The target was a cadherin-like beta sandwich domain-containing protein from Clostridium.

Target sequence: MAIGALALSPSFAGDVYAYTADTTNASNTITATPLKQGVTVVVKVNDVVHENGTAATWQEGVNTVEATVKYGTTTKIYTATVTKS

Starting nanobody (both chains numbered sequentially): DVQLVESGGGVVQPGGSLRLSCVASGYTSDIFYVGWYRQAPGKEREKVAHIISDGRTGYADSAKGRFTISRDESKNTVYLQMNSLRPEDTAAYYCRALSRYEGDSYWGQGTLVTVSS

All structures and effects below were computed by prediction rather than measured.

Y33E/D104S was evaluated for its effect on binding, and the prediction was favorable. The starting nanobody had no reliable placement on the target, whereas this mutant did. The contacts did not explain why: E33 in CDR1 lay near the like charge of target E66, and S104 in CDR3 touched nothing consistently. Neither swap could be credited alone, and the double mutant became the working design.

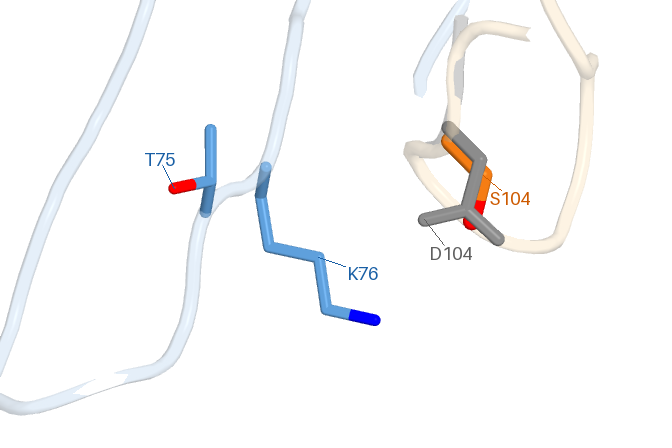
D104S is shown near target T75 and K76, with the old side chain gray, the new one orange and target residues blue. Throughout, dashed lines are the polar contacts of just the one model drawn; only those that persist from model to model count as bonds in the text.

I52A was assessed next, and the verdict was a large predicted loss. In the working design, I52 of CDR2 rested against T81 on a target strand. With alanine, the nanobody could no longer be placed reliably, suggesting that a lone methyl group was too short to maintain that packing.

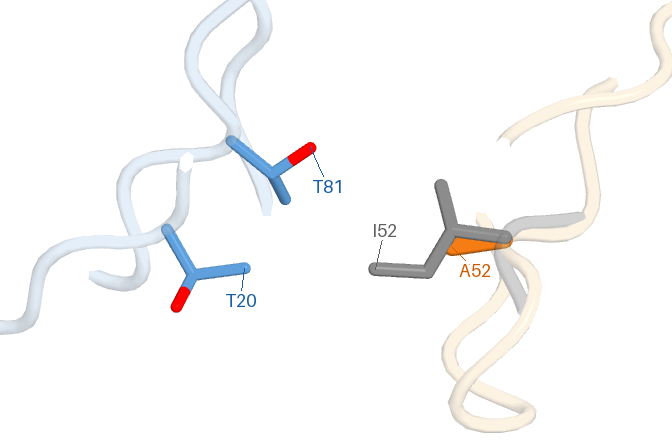
I52A is laid onto the working design's pose, beside target T20 and T81.

L98F/S105L probably impaired binding severely, according to the prediction. Both CDR3 residues had faced target I77, L98 packing against it and S105 only grazing it. Larger nonpolar groups might seem suited to an isoleucine, but the mutant had no dependable pose. Crowding was one possible cause, although the two swaps could not be separated.

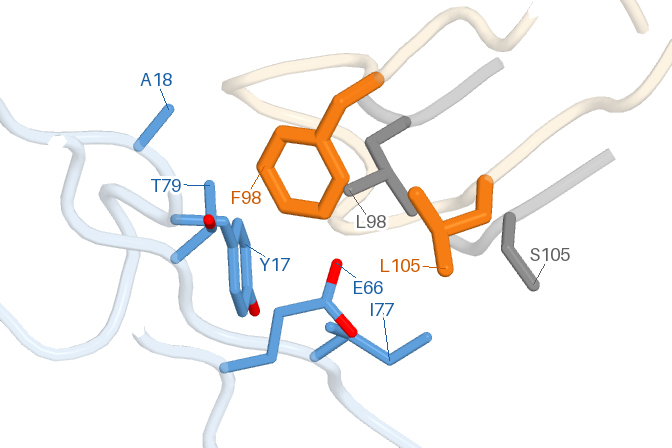
L98F/S105L is shown with target Y17, A18, E66, I77 and T79.

The swap Y101F was made in CDR3, and the computed outcome was a decline in binding. Phenylalanine lay against V16 in a target loop, just as tyrosine had. The missing hydroxyl evidently mattered, perhaps by suiting the polar surroundings, but the contacts revealed no specific role for it.

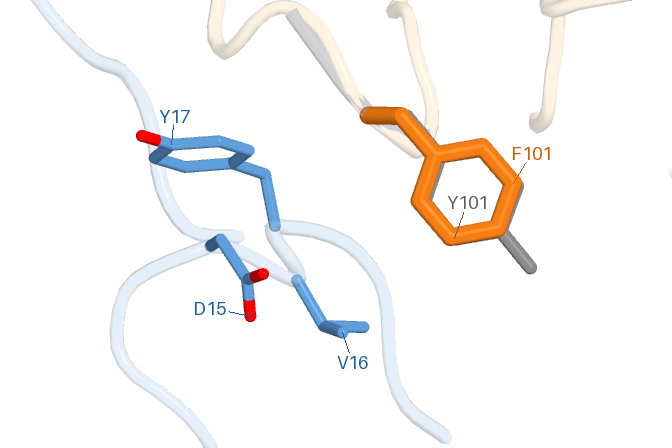
Y101F is shown beside target D15, V16 and Y17.

For the H50T mutant, predicted affinity held about steady. H50 in CDR2 had packed against target T64, while the smaller threonine only brushed V62 and T64. Close packing by the ring therefore seemed dispensable. With nothing gained, the working design kept histidine.

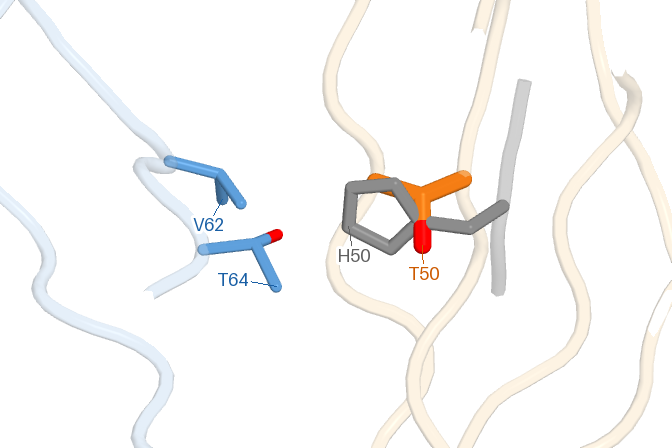
H50T is shown with target V62 and T64.

With I52L/G103R, the modelled nanobody appeared to bind much less tightly. No convincing pose remained to support the packing of residue 52 on target T81 or the backbone-to-backbone hydrogen bond from G103 in CDR3 to target I77. Glycine allows close backbone approach, which arginine may have obstructed, but the altered branching at 52 could also have contributed.

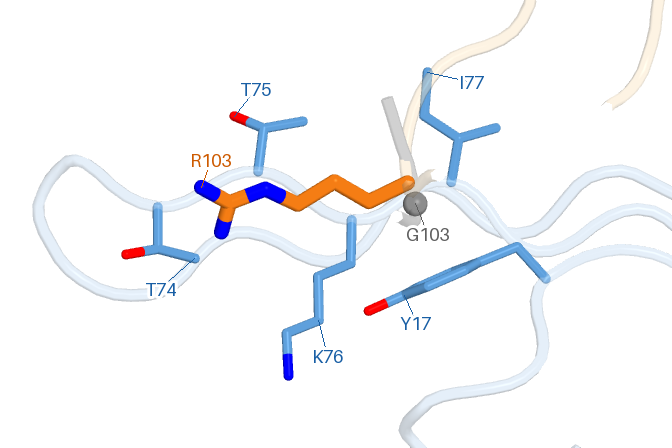
G103R is shown with target Y17, T74, T75, K76 and I77.

R56L/S99F/E102M was evaluated, and the prediction was strongly unfavorable. R56 in CDR2 had packed on target T20, formed a salt bridge with D22 and donated a hydrogen bond to T83. Leucine could supply neither polar interaction, a plausible reason why the pose became uncertain. However, CDR3 had also changed, where S99 had grazed target Y17 and E102 had made a backbone hydrogen bond with target K76.

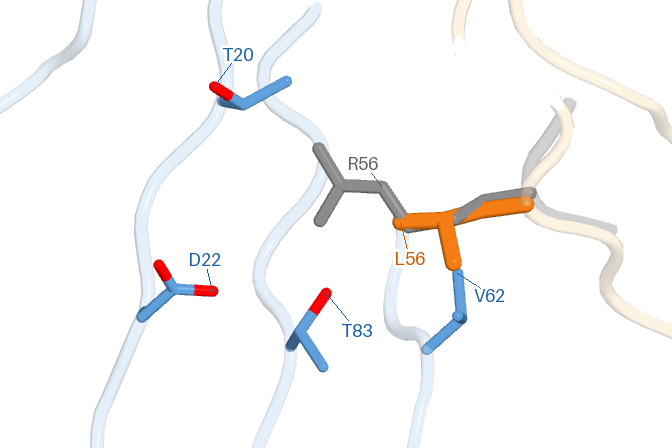
R56L is shown with target T20, D22, V62 and T83.

The verdict on L98I was a predicted loss. Leucine had packed against target I77, and its isomer left the nanobody without a reliable pose. Isoleucine is equally large and similarly hydrophobic but branches closer to the backbone, so this position appeared to be sensitive to shape.

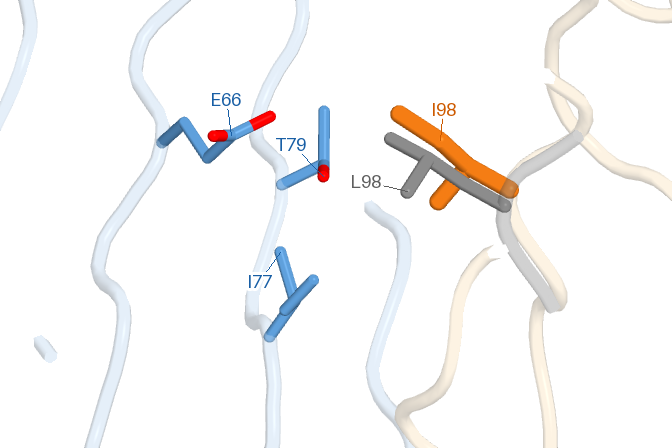
L98I is shown with target E66, I77 and T79.

I52G/R96G/G103T probably weakened binding greatly, as modelled. It removed the side chain that met target T81, eliminated the salt bridge between R96 in CDR3 and target E66, and added a branched residue where the backbone had paired with target I77. Any of these could have accounted for the lack of a trustworthy pose.

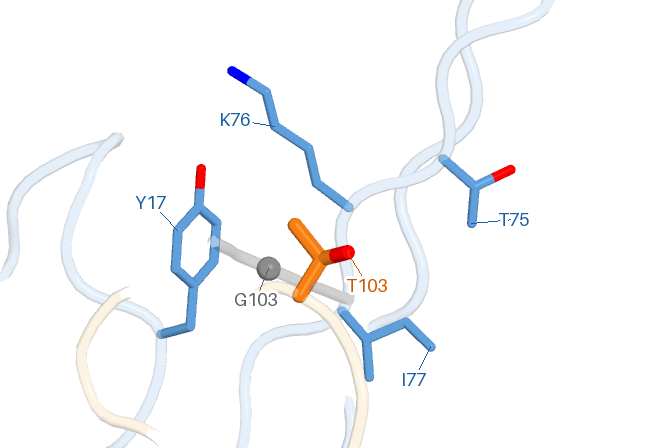
G103T is shown with target Y17, T75, K76 and I77.

The swaps F32Y/G103R/S105I were made together, and the computed outcome was a steep decline. F32 in CDR1 had lain against the small, nonpolar target A18, while G103 had hydrogen-bonded to target I77 and S105 had skimmed it. The mutant could not be placed with confidence. Its sharing of G103R with an earlier mutant cast suspicion on that swap without isolating it.

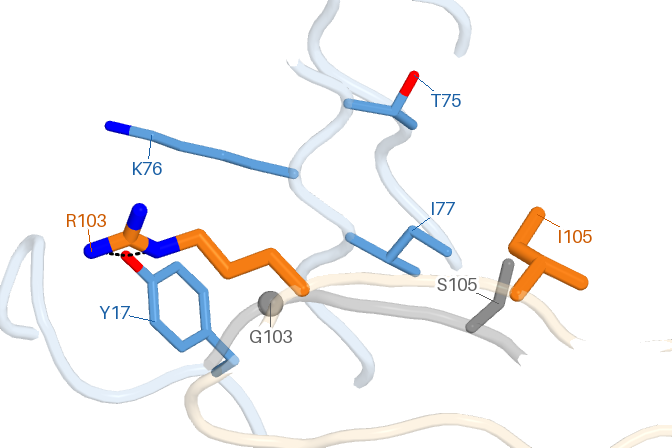
G103R/S105I is shown with target Y17, T75, K76 and I77.

For R56Y/E102M, predicted affinity fell sharply, and no dependable pose emerged. Tyrosine can pack and form hydrogen bonds, but it lacks the positive charge that R56 had offered target D22. That reading also fitted R56L. Both mutants carried E102M, however, so disturbance of the backbone bond to target K76 remained an alternative.

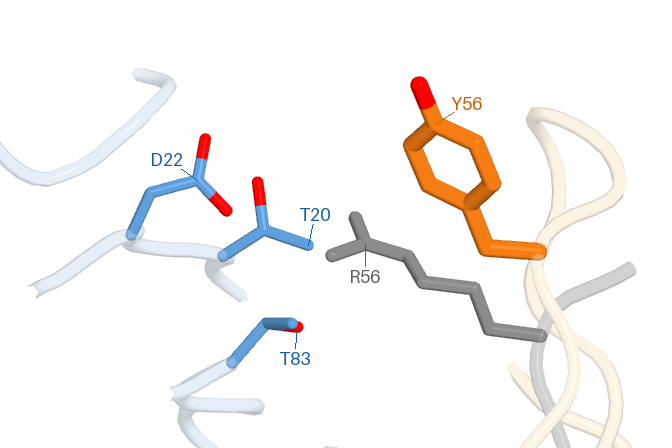
R56Y is shown with target T20, D22 and T83.

With S99P/Y101F/S105L, the nanobody was predicted to bind far less tightly. The original residues had made light contacts with target Y17 and I77 and firmer contact with V16, but the mutant's placement was uncertain. Y101F alone had preserved a pose, so proline's constraint on the backbone or leucine's bulk probably added to the damage.

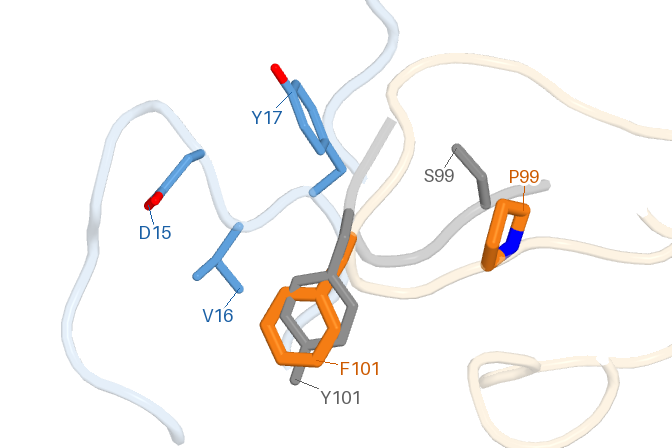
S99P/Y101F is shown with target D15, V16 and Y17.

E102F was evaluated alone, and the computed effect was highly unfavorable. E102 had bonded to target K76 through the backbone, which phenylalanine could in principle also do, yet no reliable pose was found. The contacts did not explain this, although a wholly nonpolar side chain may have suited this part of CDR3 poorly.

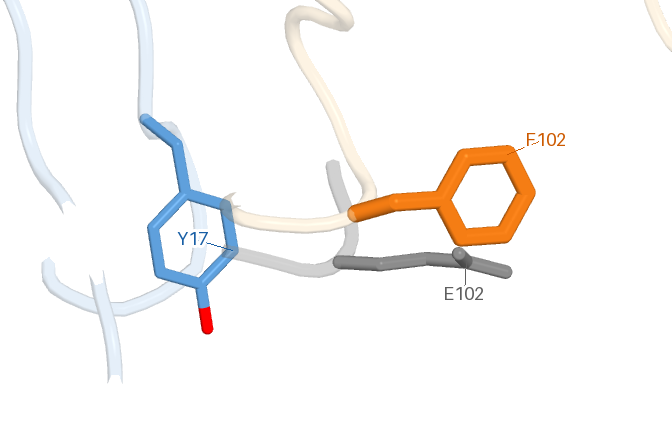
E102F is shown beside target Y17.

R96T/L98N/G103L drew the verdict of a large predicted loss. Threonine could not form the salt bridge with target E66, asparagine put a polar group where leucine had covered target I77, and L103 added bulk at the backbone bond to that same residue. With no credible pose, these liabilities could not be ranked.

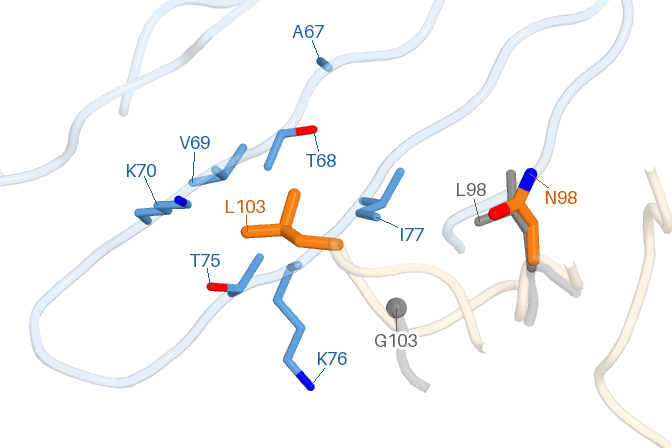
L98N/G103L is laid onto the working design's pose, with target A67, T68, V69, K70, T75, K76 and I77.

Y101L was predicted to impair binding severely. Leucine would ordinarily be a reasonable partner for target V16, but it gave no reliable pose, whereas phenylalanine had kept the contact at a smaller cost. The series suggested that the flat aromatic ring supported the packing and that the hydroxyl added something further.

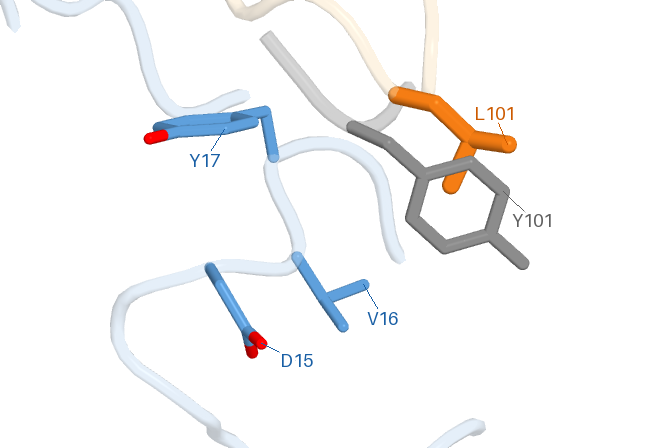
Y101L is shown beside target D15, V16 and Y17.

The nanobody was changed by I52A/R96S/E102D, and the modelled outcome was a sharp decline. The mutant shortened the residues that had met target T81, E66 and K76, and its pose was uncertain. Because I52A alone had done as much, little could be learned about losing the R96 salt bridge or trimming the acid at 102.

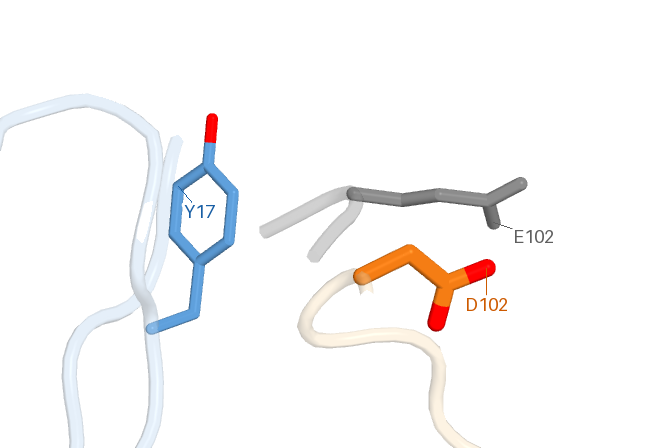
E102D is shown beside target Y17.

For the T57A mutant, predicted affinity improved. This CDR2 position only grazed target V62, both before and after the swap. The new contact arose elsewhere, as the nanobody's F32 came to pack against target T79. Trimming the threonine may have let the nanobody settle slightly differently on the strands. T57A joined the working design.

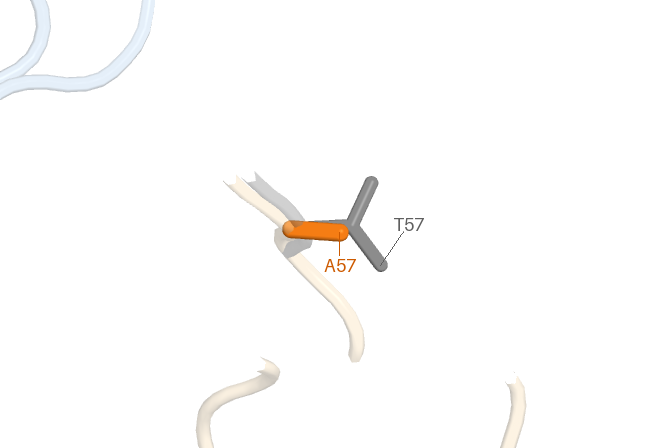
T57A is shown, with no target residue close enough to be drawn.

With S99T/E102H/S105E, the modelled nanobody appeared to bind more tightly. T99 still brushed target Y17, and H102 kept the backbone hydrogen bond with target K76, showing that this bond did not require an acidic side chain. E105 packed against target I77, which serine had hardly reached, perhaps using its methylene groups while leaving the charge exposed. No swap was isolated, and all three were carried forward.

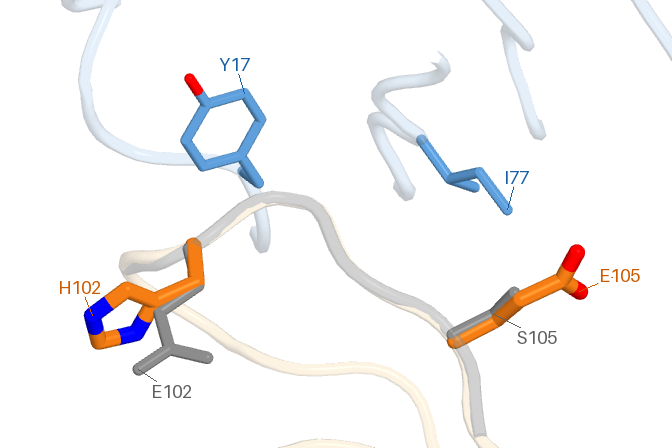
E102H/S105E is shown with target Y17 and I77.

H102W was evaluated, and the prediction was unfavorable. The backbone hydrogen bond with target K76 persisted, so the contacts did not account for the decline. The larger, more hydrophobic indole may have fitted less well than histidine's compact polar ring, which the working design retained.

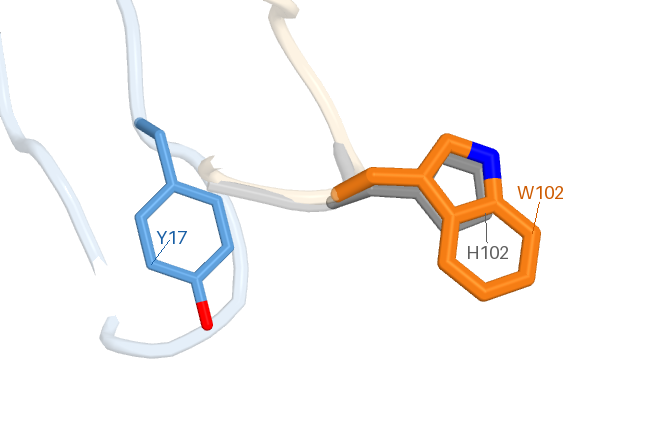
H102W is shown beside target Y17.

The best design overall was Y33E/T57A/S99T/E102H/D104S/S105E. It had a confidently modelled interface and was predicted to bind far better than the starting nanobody.

Final sequence: DVQLVESGGGVVQPGGSLRLSCVASGYTSDIFEVGWYRQAPGKEREKVAHIISDGRAGYADSAKGRFTISRDESKNTVYLQMNSLRPEDTAAYYCRALTRYHGSEYWGQGTLVTVSS

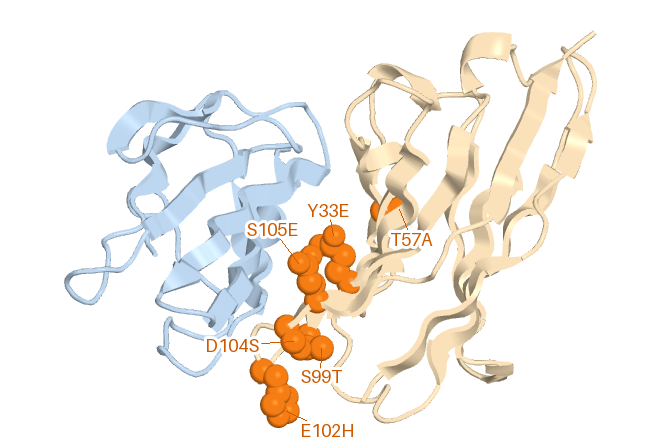
The final complex is shown with the target pale blue, the nanobody pale orange and side chains that differ from the start as orange spheres.

For this target, the predictions favored closely fitted hydrophobic side chains against the strands: binder F32 on target A18 and T79, I52 on T81, and L98 on I77 and T79. Binder Y101 covered V16 in the neighboring loop. Single swaps gave the firmest evidence, supporting a side chain larger than alanine at 52, leucine over its isomer at 98, and tyrosine at 101.

Positive charges met the target's acids, with binder R56 paired to D22 and also contacting T20 and T83, and binder R96 paired to E66. CDR3 added backbone hydrogen bonds from R100, H102 and G103 to target Y17, K76 and I77, respectively. Keeping both arginines and the glycine was favored, although they were only ever replaced alongside other swaps. In the framework, binder K47 packed against and formed a backbone hydrogen bond with target D47, and binder K64 hydrogen-bonded to target Q59; neither was varied.

The predicted gains came from around these anchors: the E33/S104 pair, alanine at 57, and T99/H102/E105 together, while position 50 tolerated threonine. The predictions argued against shrinking or reshaping the packing residues, removing the salt bridges, giving position 103 a side chain, or adding large hydrophobic groups to CDR3, particularly at 102.